Biochemist: What surface does this minibinder cover on its target, a D-amino acid aminotransferase from Betaproteobacteria?

Target: MIFLNGEWMPIESAKVSVLDRGFIYGDGVYEYVPVINRKPYRLLPHLIRLDNSCKEIGLKNPYTIDQWTAIVNEIIAKQPFDDQGVYWQVTRGVAKRDHTFPKGVEPTVFMMSNPLPKLSQAQIDNGVACYTYPDLRWHRCHIKSISLLGNVLARQHSADQGGVECVMIRDGFMTEASSSNVFCVFGDTIVSPPKDNHILGGITLDGVMELAEKSGFKLVVRAIPEAEMWQADEMWLSSSSKGVLAITTLDDKPVGNASHKGKPGPMFRKMFEVMRKDMGLYFPRTGLN

Starting binder: REYDEDLFEYFVEALVNGDESYDEIKKYLSEEEREEFKDYFKDYYDKFYGYLGKDLFFLLFDR

Structural biologist: Mainly two helices, one bearing nonpolar Leu44, Pro45 and Ile48, the other acidic Asp206, Glu210 and Glu213. However plausible, these structures and binding effects are predictions, not measurements.

Biochemist: The first trial edits the binder with Val16Asn. Valine sits against target Arg42 and Pro45, and pairs its backbone with target Leu43 and Leu44.

Structural biologist: It is predicted to bind far worse. Asparagine keeps the backbone hydrogen bonds and Pro45 but loses Arg42; a polar amide probably suits this snug spot poorly.

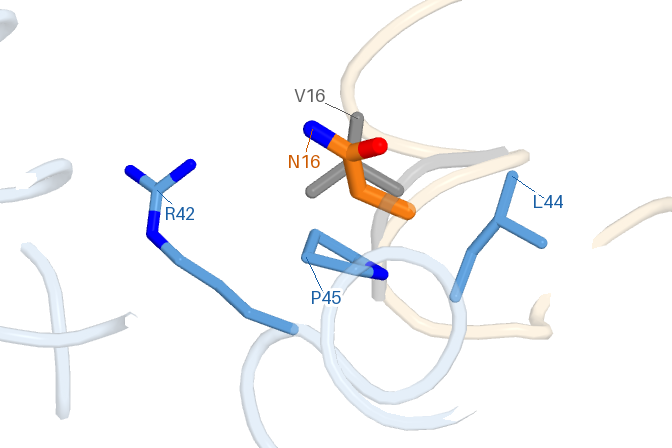
Val16Asn, old side chain gray and new orange, with target Arg42, Leu44 and Pro45 in blue. The close-ups each come from a single predicted structure, whose polar contacts are dashed; the discussion ignores those that don't recur across predictions.

Biochemist: What about Tyr44Gln? Tyrosine lies against target Glu210 and hydrogen-bonds to it.

Structural biologist: The predicted effect is strongly negative. Glutamine only grazes target Lys214, apparently replacing neither ring nor hydroxyl.

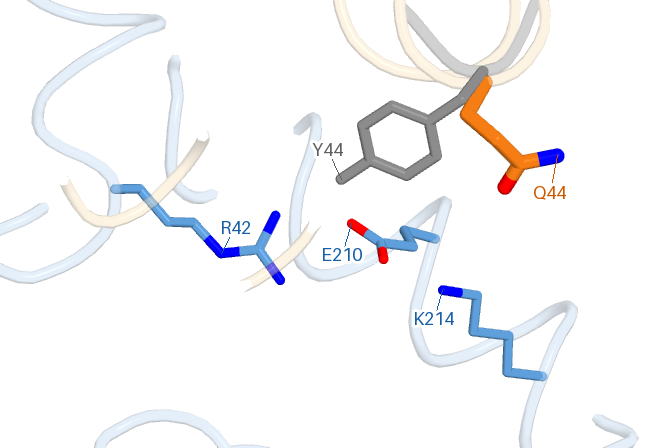
Tyr44Gln with target Arg42, Glu210 and Lys214.

Biochemist: And Leu15Gly+Leu60Arg? Both leucines touch target Leu44, and the second also meets Ile65.

Structural biologist: That is a far poorer predicted binder, and it cannot be placed reliably. Glycine may loosen its helix and arginine may bring charge to a greasy patch, but their effects can't be separated.

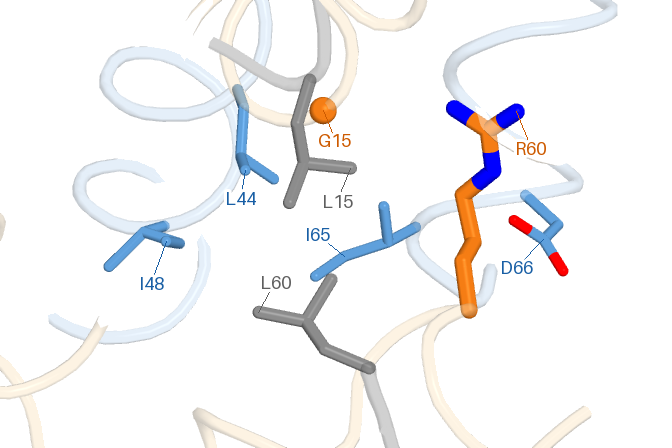
Leu15Gly+Leu60Arg laid onto the earlier pose, with target Leu44, Ile48 and Ile65.

Biochemist: Val12Ser changes a residue with no lasting target contact.

Structural biologist: It is computed to be very unfavorable. Serine makes none either, while binder Tyr44 stops resting on target Glu210. Valine may support the binder's fold.

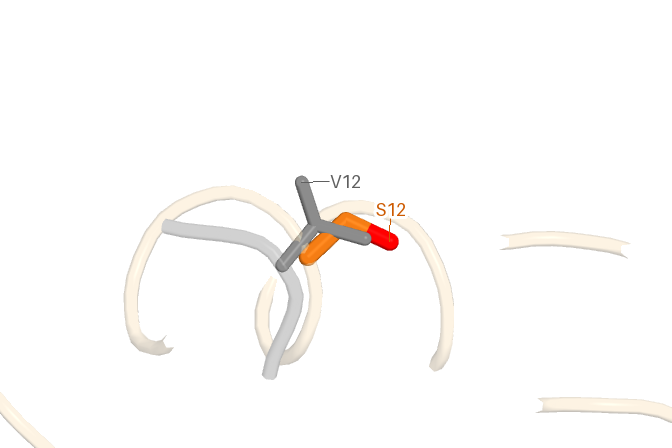
Val12Ser, with no target residue near enough to draw.

Biochemist: Tyr10Glu+Val16Asn? Tyr10 has no consistent partner, and Val16 touches target Arg42 through Pro45.

Structural biologist: The pair is predicted to bind far worse, with no dependable pose. Val16Asn was already damaging alone, so glutamate's share is unclear.

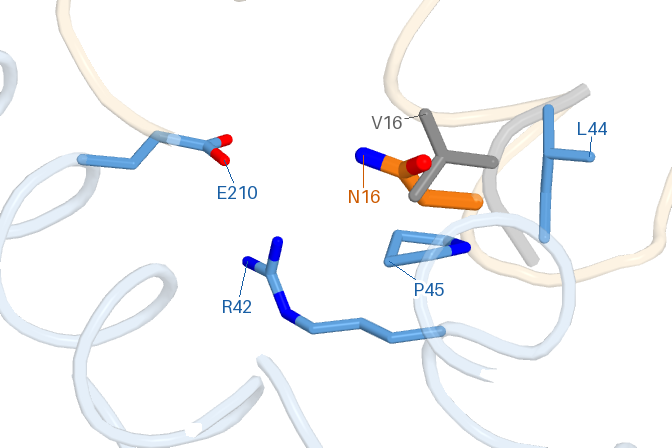
Val16Asn from the pair, with target Arg42, Leu44 and Pro45.

Biochemist: What does Tyr10Asn do at that same unengaged position?

Structural biologist: Its predicted effect is large and negative. Asparagine also finds no steady partner, so the contacts don't explain this.

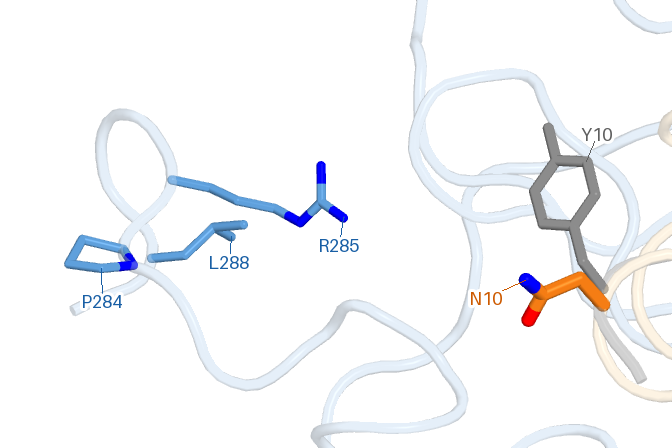
Tyr10Asn with target Pro284, Arg285 and Leu288.

Biochemist: Tyr51Arg replaces a loop residue hydrogen-bonded to target Asp206.

Structural biologist: It gives a much poorer predicted binder. Arginine forms no lasting salt bridge, and binder Leu52 leaves target Ile48, suggesting tyrosine helps position the loop.

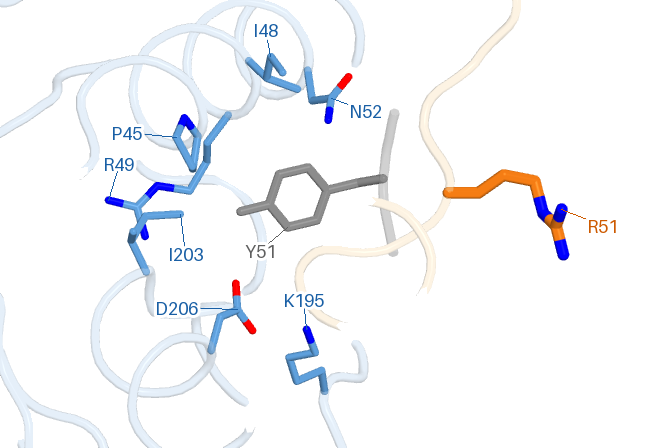
Tyr51Arg with target Ile48, Lys195 and Asp206.

Biochemist: Tyr45Phe+Leu56Gln? Tyrosine contacts target Pro45 and Ile48; leucine contacts target Ile48, Asp51 and Ile65.

Structural biologist: This is predicted to bind better and replaces the starting design as the current lead. Phenylalanine adds target Leu44, while glutamine keeps Ile48 and hydrogen-bonds to target Asp51 and Asn52. Each plausibly matches its surroundings, one nonpolar and one polar, though neither can be credited alone. Binder Phe11 and Asn17 also gain contacts.

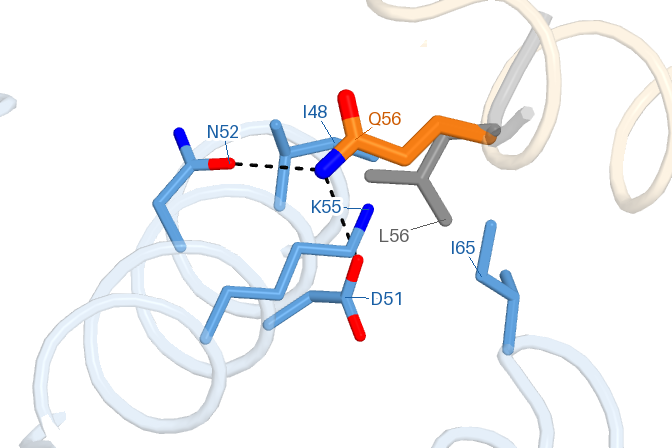
Leu56Gln with target Ile48, Asp51 and Asn52.

Biochemist: Then Tyr10Glu+Arg63Asn. In the current lead, Tyr10 touches target Leu288 and hydrogen-bonds to Gly287's backbone; Arg63 forms a salt bridge with target Asp66.

Structural biologist: Together they are computed to be highly unfavorable. Neither replacement holds the target, and binder Phe11 and Asn17 lose their recent gains. Either edit could contribute.

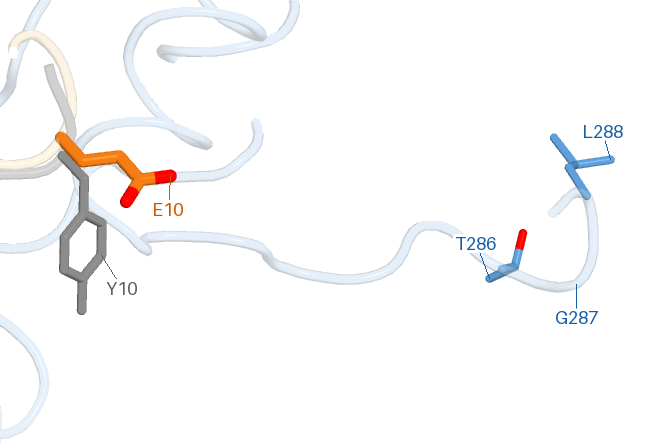
Tyr10Glu with target Thr286, Gly287 and Leu288.

Biochemist: And Tyr10Glu alone, replacing that ring beside target Gly287 and Leu288?

Structural biologist: It too is predicted to bind far worse. Both contacts vanish, and binder Asn17 and Asp19 let go of target Arg285. Since tyrosine mattered even without steady contacts, it may also organize this part of the binder.

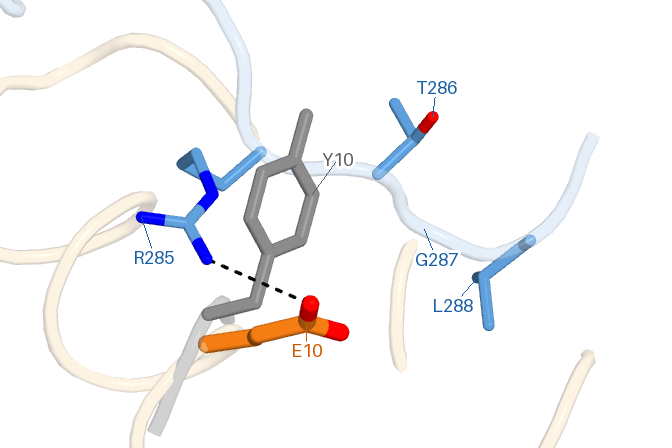
Tyr10Glu with target Arg285, Gly287 and Leu288.

Biochemist: Tyr49Asp? This tyrosine hydrogen-bonds to target Arg42 and Glu210 and leans on Pro45 and Asp206.

Structural biologist: The predicted effect is strongly negative. Aspartate keeps Pro45 and forms a salt bridge with Arg42, but sits near acidic Asp206 and Glu210. Repulsion and the missing ring probably outweigh the bridge.

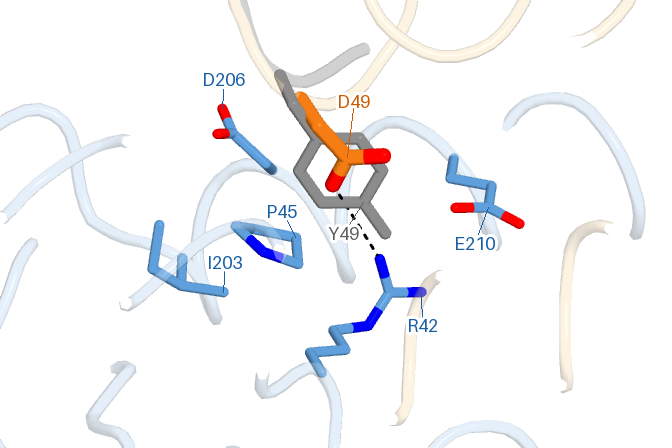
Tyr49Asp with target Arg42, Asp206 and Glu210.

Biochemist: Tyr10Glu+Phe45Tyr edits the ring at target Gly287 and Leu288, plus the one on target Leu44, Pro45 and Ile48.

Structural biologist: That is a far poorer predicted binder. Glutamate is disengaged, and the restored tyrosine loses Leu44. Tyr10Glu could explain the drop by itself, so this says little about the hydroxyl.

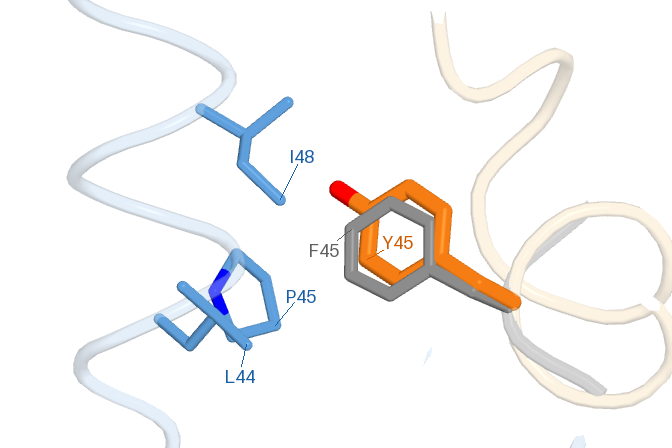
Phe45Tyr with target Leu44, Pro45 and Ile48.

Biochemist: How about Ile25Met+Tyr44Phe? Isoleucine brushes target Leu288; tyrosine rests on target Glu210, hydrogen-bonding to it and Lys214.

Structural biologist: It is computed to be very unfavorable. The binder shifts, methionine has no stable contact, and phenylalanine stays against Glu210 without either hydrogen bond. The missing hydroxyl is a plausible cause, consistent with Tyr44Gln, but isn't isolated.

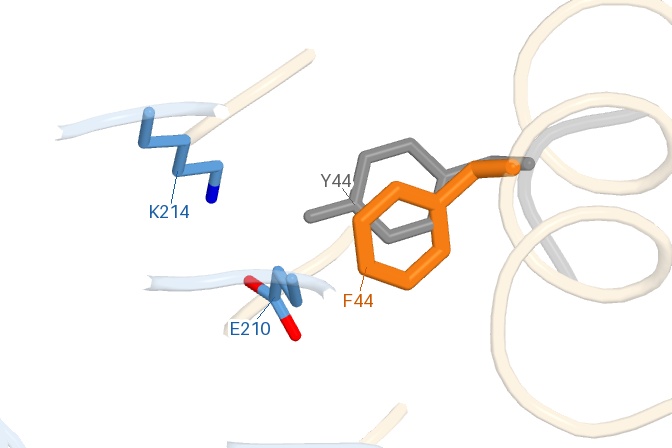
Tyr44Phe with target Glu210 and Lys214.

Biochemist: Leu52Met alters a loop residue touching target Ile48.

Structural biologist: It is predicted to bind worse. Methionine touches the same residue, so the contacts offer no explanation; perhaps branched leucine fits more firmly.

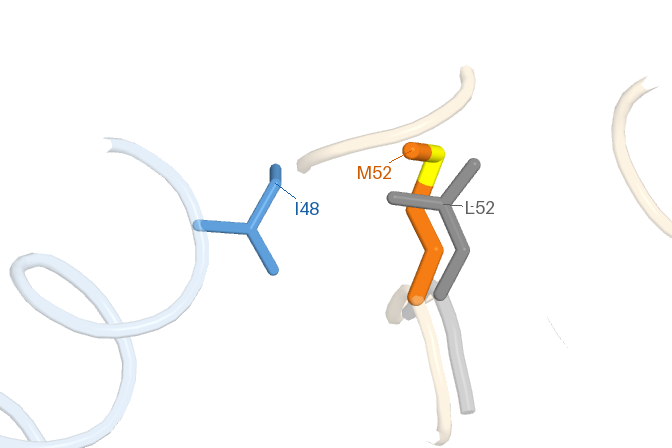
Leu52Met with target Ile48.

Biochemist: Leu59Gln? Leucine only skims target Ile65.

Structural biologist: The predicted effect is positive, making this the current lead. Glutamine settles against target Thr64 and Ile65 and hydrogen-bonds to the latter's backbone, probably anchoring the binder's last helix. Binder Leu60 also regains Ile65.

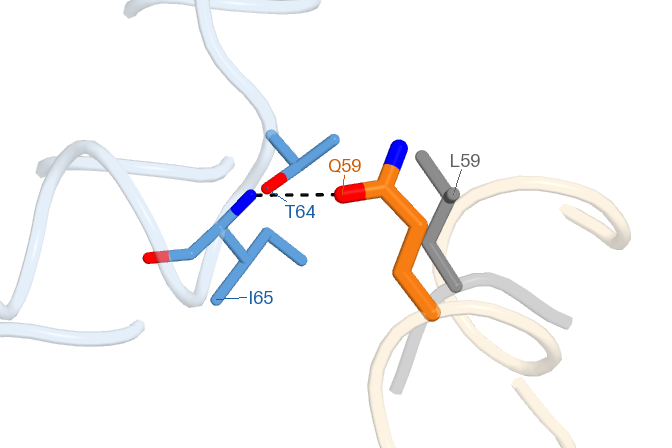
Leu59Gln with target Thr64 and Ile65.

Biochemist: Asp19Tyr+Phe48Trp? Aspartate pairs with target Arg285, and phenylalanine lies along target Glu210 and Glu213.

Structural biologist: Predicted binding is about unchanged, so the current lead stays. Tyrosine trades the salt bridge for contact with target Lys39, and tryptophan adds target Met209, while binder Tyr44 and Tyr49 lose hydrogen bonds to Lys214 and Glu210, respectively. Gains and losses may cancel.

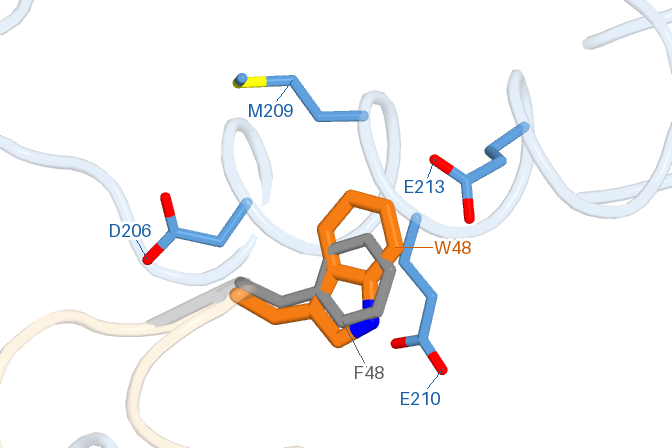
Phe48Trp with target Met209, Glu210 and Glu213.

Biochemist: And Asn17Glu+Gln59Glu? Asparagine hydrogen-bonds to the target backbone at Arg42 and Leu43 and touches Arg285; glutamine holds target Thr64 and Ile65.

Structural biologist: This is a poorer predicted binder. Binder Glu59 keeps glutamine's contacts. Glu17 gains a salt bridge to Arg285 but loses the Leu43 bond and sits near target Asp278. That loss and the like charge may be responsible, though neither edit appears alone.

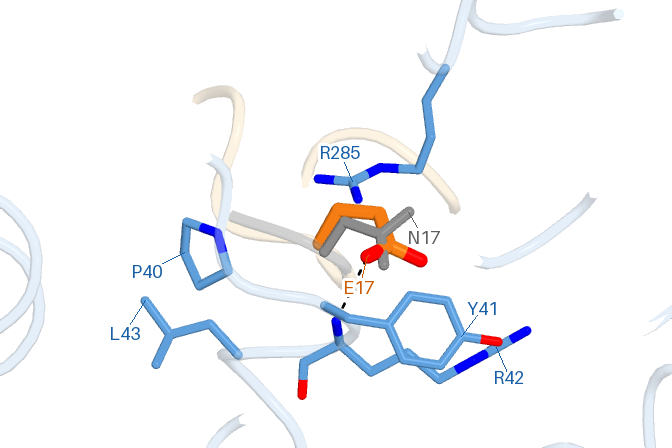
Asn17Glu with target Arg42, Leu43 and Arg285.

Biochemist: Which design is best overall?

Structural biologist: The one carrying Tyr45Phe+Leu56Gln+Leu59Gln, which is predicted to bind far better than the start, with a confidently modelled interface.

Its sequence: REYDEDLFEYFVEALVNGDESYDEIKKYLSEEEREEFKDYFKDYFDKFYGYLGKDQFFQLFDR

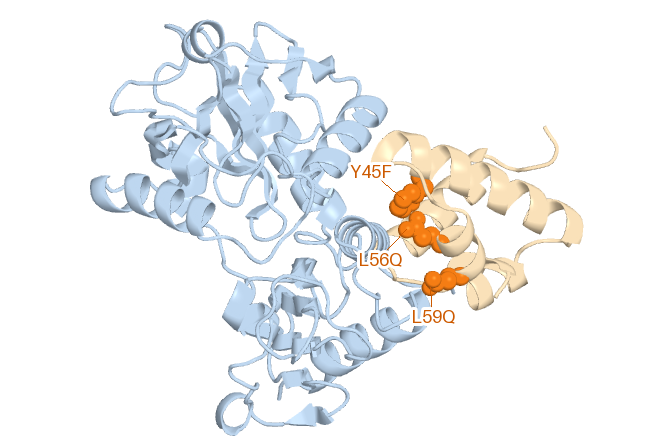
The final complex, target pale blue and binder pale orange, with Tyr45Phe+Leu56Gln+Leu59Gln as orange spheres.

Biochemist: So what does this target want from a binder?

Structural biologist: The predictions favor a nonpolar center, with binder Val16, Phe45, Leu52 and Leu60 covering target Leu44, Pro45 and Ile48. They favor tyrosines at binder positions 44 and 49, offering both rings and hydroxyls to the acidic helix, and another at 10, beside target Leu288. Around the center they favor neutral amides: binder Asn17 and Gln59 for the target's backbone, and Gln56 for its Asp51 and Asn52.

They disfavor small polar replacements at binder positions 10, 12 and 16, arginine at 51, and new acidic side chains near the target's own, even when a salt bridge forms. Keep binder Val12 too: a residue without steady target contact can still matter to predicted binding.